Editing a nanobody against a DUF3168 domain-containing protein from Novosphingopyxis

Target sequence: MSAATIVREAALAALRDDPFLSTRLNGVYDSVPSGAQPPFTYLPDILSVDWGTKTARGRELRLGVMVEAPEATVLPDLADAAEAAILALPPDLPGWRIASCVYWRSLASDEGKRRRRLIEFRVRMLEH

Starting nanobody, numbered sequentially along the chain: EVQLVESGGGLVQAGGSLRLSCVASGISVSTSSLAWYRQPPGNERDWVATIYLTRIKYADSVKGRFTVSRDNAKNTLYLQMNSLEPEDTATYYCWDQANDIWGQGTLVTVSS

Computed backbone of the complex, before any changes:
Amino acid sequence: MSAATIVREAALAALRDDPFLSTRLNGVYDSVPSGAQPPFTYLPDILSVDWGTKTARGRELRLGVMVEAPEATVLPDLADAAEAAILALPPDLPGWRIASCVYWRSLASDEGKRRRRLIEFRVRMLEH
Amino acid sequence: EVQLVESGGGLVQAGGSLRLSCVASGISVSTSSLAWYRQPPGNERDWVATIYLTRIKYADSVKGRFTVSRDNAKNTLYLQMNSLEPEDTATYYCWDQANDIWGQGTLVTVSS
């Protein structure tokens, strides 16, 4: 029922249903299972703060999508597709409307063979 | 300043077709997340469709009947509405997600 829970569910669905990602990812996870093999995406914990208008209660969220790839050469296409899937989210959600969703930043996180990129978005939502 | 101007609304018979336009300024339709909404008389605004880059999403109530497109040279978003039904009667708005900017709306009336 929280804005964070609602937007996480919408983001997971958008990533799972994306035509480009659905044929290329091994999984889209809320919690990464033991032994998961790249490529996959998952959503880190969301930070939430109060935000609103004079007439409506809202939340500002930092939504993140972590993209893991087996090779550096495939990571950019996967990350671009994940970003686009989030920026195309249907804005009407149960109990909430997305008032804005904008790209904020990306962070590379390679370690050994792990090729990872965290993409972060500022999402502002209004309760209705 | 971002501005969106809808046009193309009017009276149409059930089963007919109509194309709405949303001319944008201050943003590019090619790189913006844009949506169509509609507000039936006496009701709340309902989401109709969203377009961003190559991704297009539709509300279940309009899938297969409505098509979103754009003309980048004219900086214009379109909504092609086919097989119109009286329940499609509403004021139609375009919306810029990044800036939360709405157009003034264009009225579509579908008679039975």

Nothing here is measured: every structure and every effect on binding comes from computational prediction.

The first candidate carries Tyr52Leu and Arg55Lys, both in CDR2. The binder's Tyr52 rests on target Ala84, Leu87 and Ala88. Its Arg55 forms a salt bridge with target Asp18, hydrogen-bonds to the Ala81 backbone and lies against Ala81, Ala84 and Ala88. What happens when one position stays hydrophobic and the other stays positive?

Result: The candidate is predicted to bind much more weakly than the starting design, which remains the incumbent. It has no reliable pose from which to read contacts. Tyrosine and arginine both offer flat groups that can cover an alanine-rich helix, so shape may matter alongside chemical class.

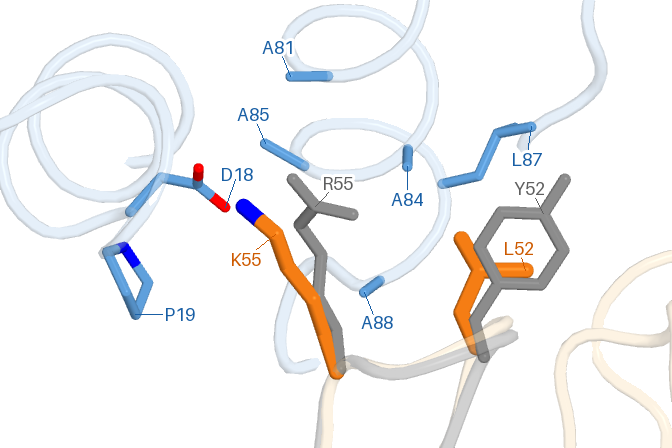
Arg55Lys and Tyr52Leu overlaid on the earlier pose near target Asp18, Ala84 and Ala88, with old side chains gray, new ones orange and target residues blue. Each close-up shows one of several predicted models, with close polar atoms joined by dashes; the text counts only contacts that most of the models share.

Binder Ser33 in CDR1 hydrogen-bonds to the backbone of target Leu87, Leu53 in CDR2 grazes target Ala84, and Asp100 in CDR3 pairs with target Arg97. How do Ser33Asp, Leu53Glu and Asp100Ile fare?

Result: Predicted binding is weaker, and the model cannot place the nanobody with confidence. The likely costs are two acids beside a largely nonpolar patch and the removal of one that had a positive partner.

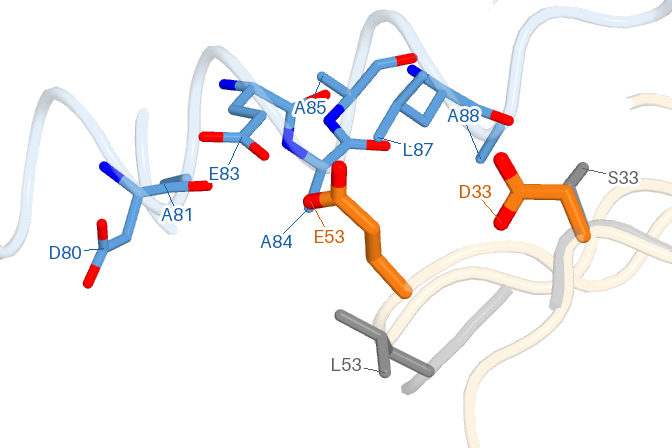
Ser33Asp and Leu53Glu overlaid on the earlier pose near target Glu83, Ala84 and Leu87.

Binder Ser28, Ser30 and Thr31 sit in CDR1 and make no lasting contact with the target. What follows from Ser28Thr, Ser30Gly and Thr31Asp?

Result: This candidate is predicted to bind more tightly and becomes the incumbent, carrying all three edits forward. The new residues also lack steady contacts, and binder Arg55 loses its hydrogen bond to target Ala81, so the contacts do not explain the gain. A change in the loop's preferred shape is one possibility.

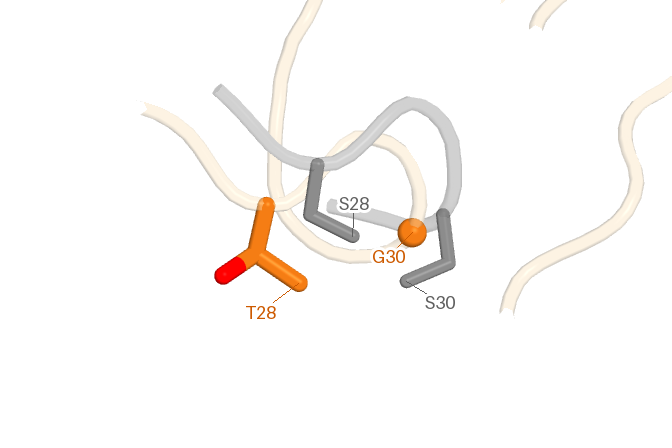
Ser28Thr and Ser30Gly, with no target residue near enough to draw.

In the incumbent, binder Ser33 bonds to target Leu87, Arg55 retains its salt bridge to target Asp18 and its helix contacts, and Asp100 now rests on target Ala99. What do Ser33Tyr, Arg55Val and Asp100Gln do?

Result: The model expects much weaker binding and finds no dependable pose. Tyrosine may crowd the site serine fills, while valine has neither the charge nor the reach to engage target Asp18.

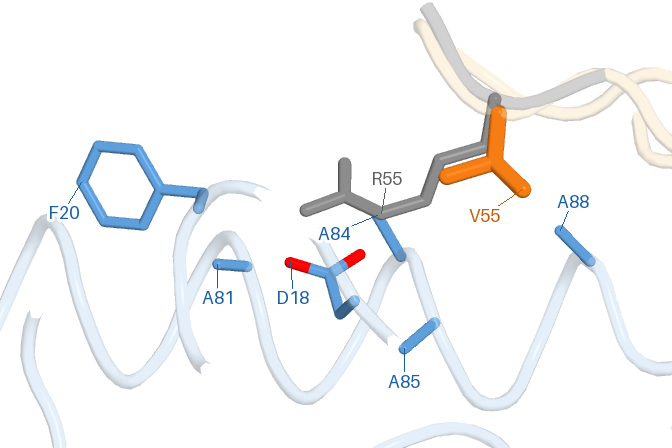
Arg55Val overlaid on the earlier pose near target Asp18, Phe20 and Ala84.

Binder Gln97 in CDR3 hydrogen-bonds to the backbones of target Leu87 and Cys101 and touches Ser100 and Cys101. How does Gln97Tyr fare alongside Arg55Val and Asp100Tyr, which alter the binder's contacts with target Asp18 and Ala99?

Result: Binding is predicted to be far weaker, with the placement uncertain. An amide can both donate and accept hydrogen bonds along a strand's backbone, and a bulky ring probably cannot match that geometry. The missing arginine could also account for the drop.

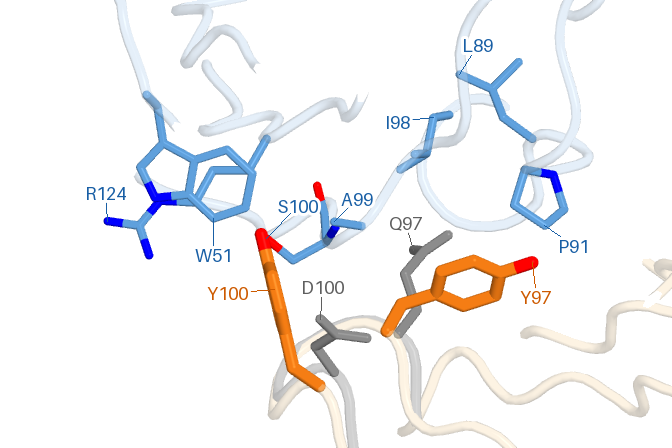
Gln97Tyr and Asp100Tyr overlaid on the earlier pose near target Pro91, Ala99 and Ser100.

Binder Lys57 in CDR2 lies against target Pro90, while Ser33 and Tyr52 meet the target helix around Leu87. What comes of Ser33Tyr, Tyr52Arg and Lys57Ser?

Result: No clear pose emerges, and the candidate is predicted to bind much more weakly. Arginine brings charge to a nonpolar patch, and serine is probably too short to reach the target proline.

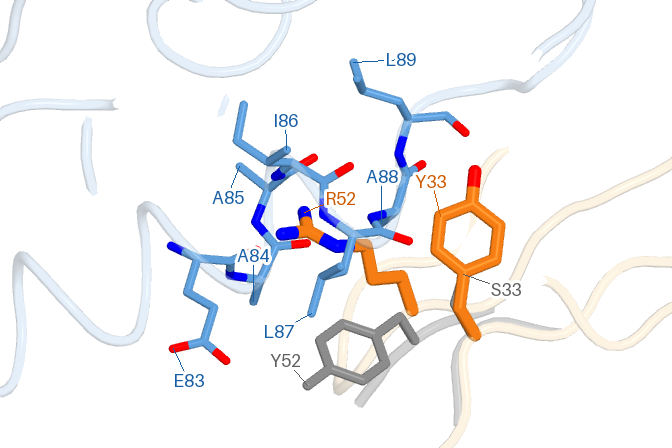
Tyr52Arg and Ser33Tyr overlaid on the earlier pose near target Ala84, Leu87 and Ala88.

Ser33Gln and Arg55Ser lengthen the binder side chain that bonds to target Leu87 and shorten the one that reaches target Asp18. Both remain polar, so how does the design respond?

Result: It is predicted to bind far more weakly, without a trustworthy pose. Polarity alone seems insufficient, perhaps because a hydrogen bond needs its partners at the right distance and serine cannot form a salt bridge.

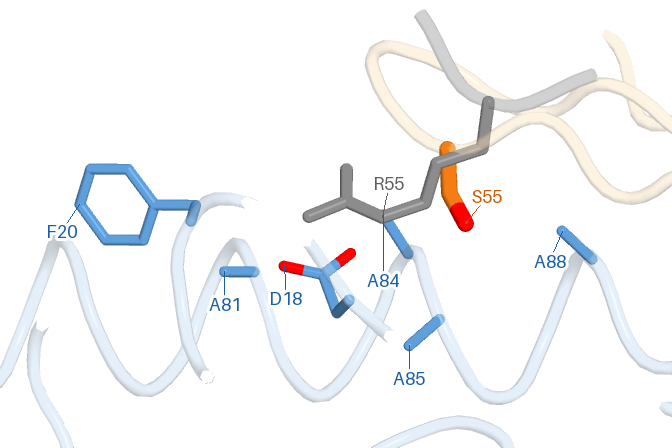
Arg55Ser near target Asp18, Ala81 and Ala88.

Tyr52Leu now comes with Asp100Thr, altering the binder's ring on target Ala84, Leu87 and Ala88 and its acid beside target Ala99. With binder Arg55 in place, what is the effect?

Result: Much weaker binding is predicted, and the pose is unresolved. Leucine may cover too little of the helix, although removing the acid could contribute as well.

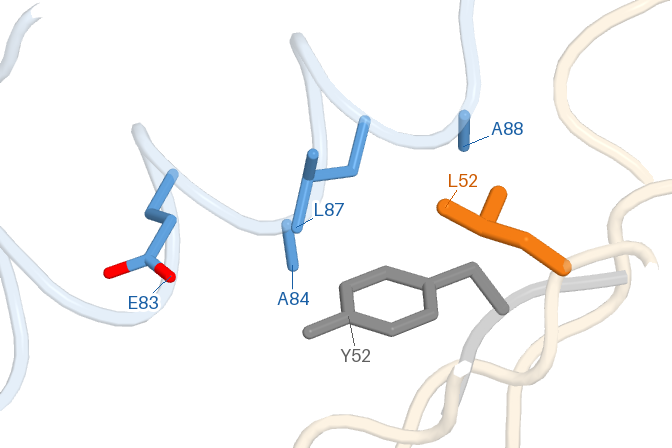
Tyr52Leu near target Ala84, Leu87 and Ala88.

Binder Ser33, Tyr52 and Gln97 all touch target Leu87, two of them through hydrogen bonds to its backbone. How do Ser33Ala, Tyr52Gln and Gln97Pro perform?

Result: The prediction is for far weaker binding, with no settled placement. Alanine and proline side chains cannot make those bonds, proline may distort CDR3, and glutamine lacks a broad nonpolar face.

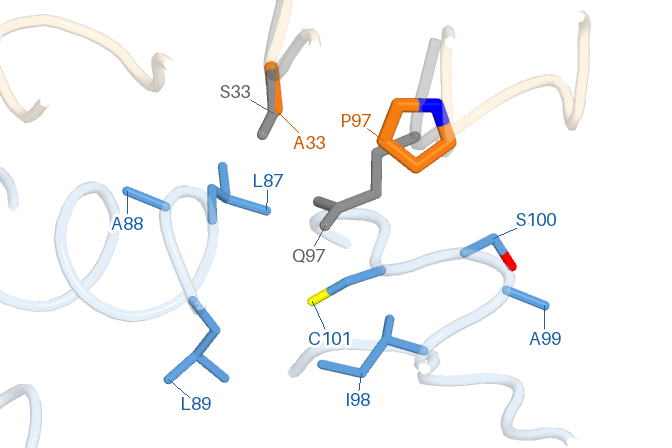
Gln97Pro and Ser33Ala overlaid on the earlier pose near target Leu87, Ser100 and Cys101.

Ser33Asn replaces the binder's hydroxyl at the target Leu87 backbone with an amide, and Tyr52Leu replaces the ring on Ala84, Leu87 and Ala88. Where does this pair land?

Result: The pair is predicted to bind much more weakly and cannot be positioned reliably. Leucine at binder position 52 has now accompanied a large drop with different partners, which casts suspicion on it without isolating it.

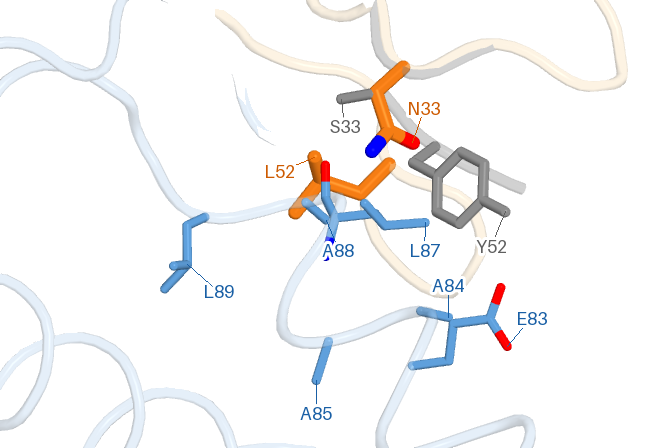
Tyr52Leu and Ser33Asn overlaid on the earlier pose near target Ala84, Leu87 and Ala88.

Binder Ala98 in CDR3 only brushes target Ser100, Cys101 and Val102, while Arg55 spans target Asp18 and the helix alanines. What does added hydrophobicity from Arg55Leu and Ala98Leu bring?

Result: Modelled binding is far weaker, with no convincing pose. Leucine might suit the alanines, but it cannot pair with target Asp18, and a light contact at binder position 98 need not mean there is room to grow.

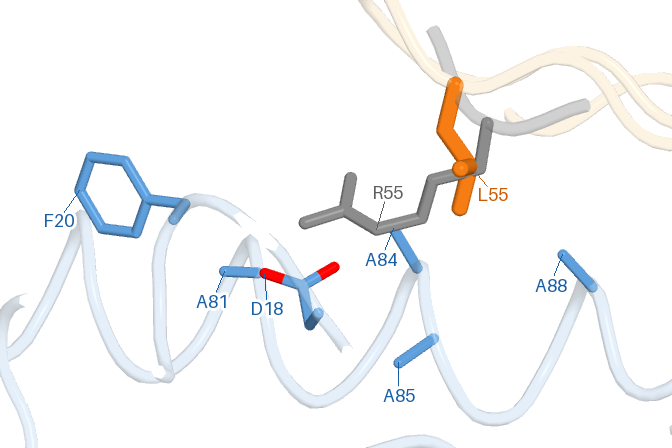
Arg55Leu near target Asp18, Phe20 and Ala88.

Binder Thr50 in CDR2 sits on target Ala88, Trp95 in CDR3 covers target Pro91 and Ala99, and Ala98 skims the target strand. What happens when Thr50Trp, Trp95Leu and Ala98Arg redistribute the bulk?

Result: The candidate is expected to bind much more weakly, and its pose is uncertain. Tryptophan may not fit against target Ala88, while leucine gives up the kind of aromatic face that stacks well on proline.

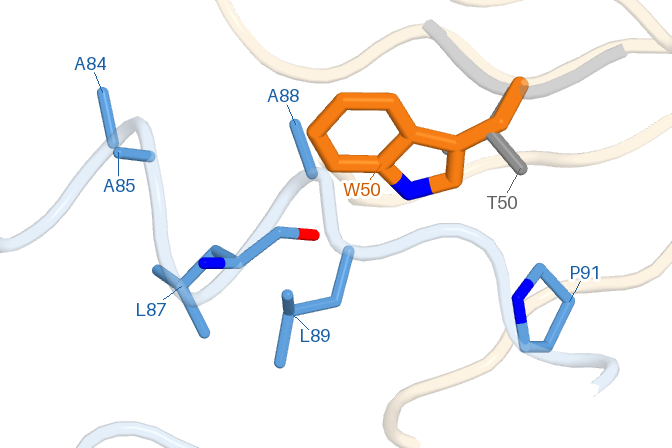
Thr50Trp overlaid on the earlier pose near target Leu87, Ala88 and Pro91.

Thr50Leu and Trp95Phe make smaller size changes at the binder positions touching target Ala88, Pro91 and Ala99, and they keep an aromatic ring. How do they compare with the incumbent?

Result: They are predicted to bind far more weakly, again without a firm pose. Binder position 50 may need a small residue, position 95 may need tryptophan's full width, or both.

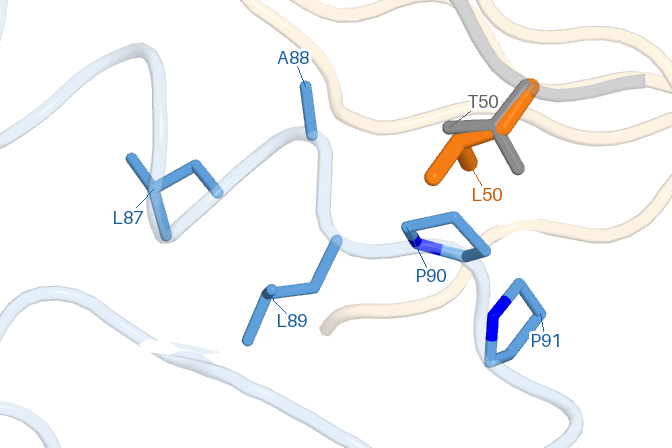
Thr50Leu overlaid on the earlier pose near target Ala88, Pro90 and Pro91.

In CDR3, binder Gln97 bonds to the backbones of target Leu87 and Cys101, while Asn99 has no steady target contact. What is the effect of exchanging their amides through Gln97Asn and Asn99Gln?

Result: Much tighter binding is predicted, and both edits pass into the new incumbent. Binder Asn97 keeps the bond to target Cys101 and the packing on Ser100 and Cys101 but drops the bond to Leu87. Binder Gln99 makes no steady contact, and framework Tyr37 loses its hydrogen bond to target Asp92. These changes do not explain the gain. The shorter amide may seat CDR3 better against the strand, but neither edit is tested alone.

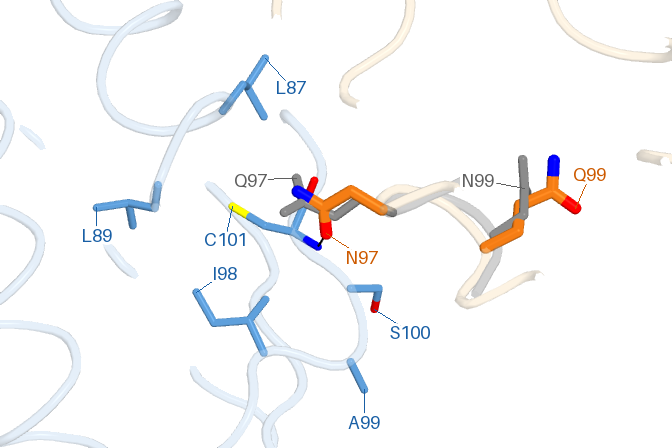
Gln97Asn and Asn99Gln near target Leu87, Ser100 and Cys101.

Binder Tyr52 still covers the target helix, Arg55 meets target Asp18, Ala84 and Ala88, and Asn97 holds target Cys101. How do Tyr52Gly, Arg55Asn and Asn97Tyr fare on this background?

Result: The candidate is predicted to bind much more weakly than the incumbent and has no assured placement. It removes a ring, a charge and the strand-binding amide at once, and any of these losses could be responsible.

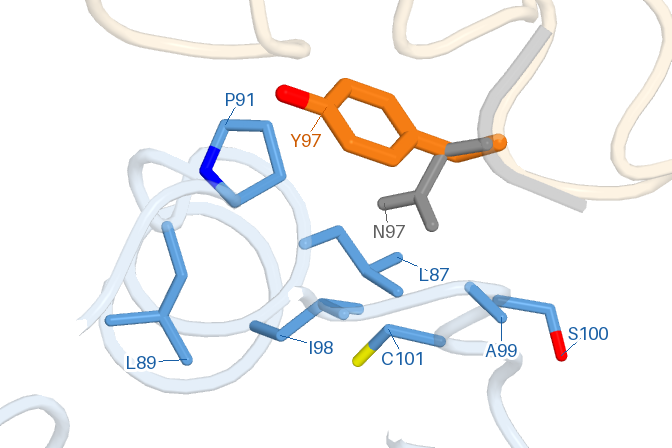
Asn97Tyr overlaid on the earlier pose near target Ala99, Ser100 and Cys101.

Arg55Val and Asn97Val put compact nonpolar side chains where the binder meets target Asp18 and the Cys101 backbone. What does the model make of them?

Result: It predicts far weaker binding and offers no reliable pose. Valine's side chain forms neither salt bridges nor hydrogen bonds, so both target groups probably go without a partner.

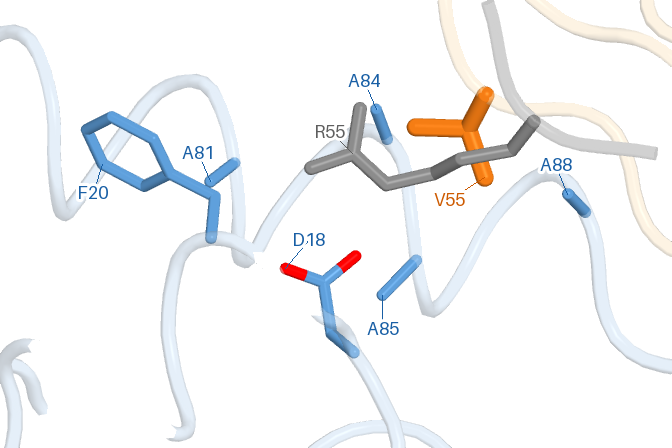
Arg55Val near target Asp18, Ala84 and Ala88.

Binder Asp100 now pairs with target Arg97 as well as touching Ala99. What follows from Asp100Asn, together with Arg55Tyr facing target Asp18 and Asn97Gln facing target Cys101?

Result: Predicted binding is much weaker, and the pose is undetermined. Glutamine at binder position 97 supports a pose in earlier incumbents, so removing the charges behind both salt bridges is the likelier reason none is found here.

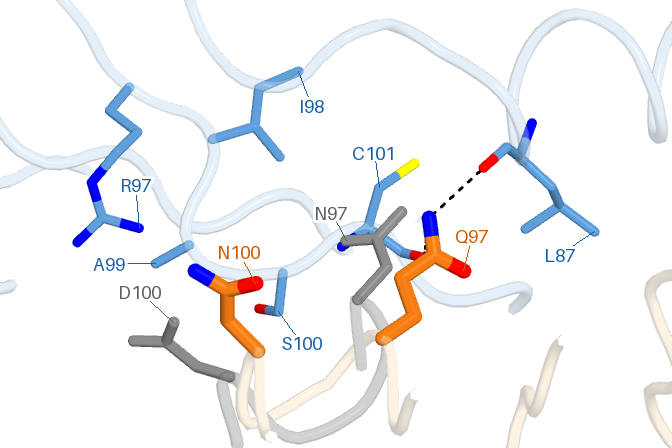
Asn97Gln and Asp100Asn near target Arg97, Ala99 and Cys101.

The best design overall carries Ser28Thr, Ser30Gly, Thr31Asp, Gln97Asn and Asn99Gln. It is predicted to bind much more tightly than the starting nanobody, with moderate confidence in the modelled interface.

Its sequence: EVQLVESGGGLVQAGGSLRLSCVASGITVGDSSLAWYRQPPGNERDWVATIYLTRIKYADSVKGRFTVSRDNAKNTLYLQMNSLEPEDTATYYCWDNAQDIWGQGTLVTVSS

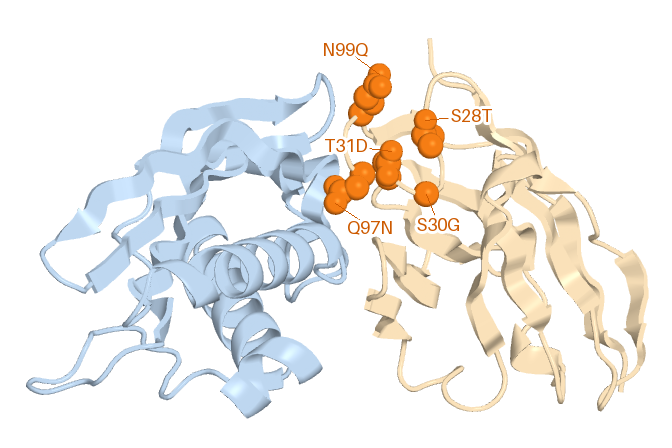
The whole final complex, with the target pale blue, the binder pale orange and side chains that differ from the start as orange spheres.

What does this target want from a binder? Every candidate combines edits, so the preferences at single positions are inferences. On the target helix around Ala84, Leu87 and Ala88, the predictions favor a broad ring at binder Tyr52 and small residues at Ser33, which bonds to the backbone, and Thr50. Over the target's Pro90 to Asp92 loop, they favor the large binder side chains of Trp95 and Lys57, alongside framework Tyr37 and Trp47, which are never varied. Along the target strand, they favor a short amide, binder Asn97, bonded to the Cys101 backbone. They also favor keeping two charge pairs, binder Arg55 with target Asp18 and binder Asp100 with target Arg97.

The predictions argue against shrinking the aromatic side chains, enlarging binder positions 33, 50 and 98, or replacing either paired charge, even arginine with lysine. The edits they favor fall on loop residues without steady target contacts or keep the amide that meets the strand.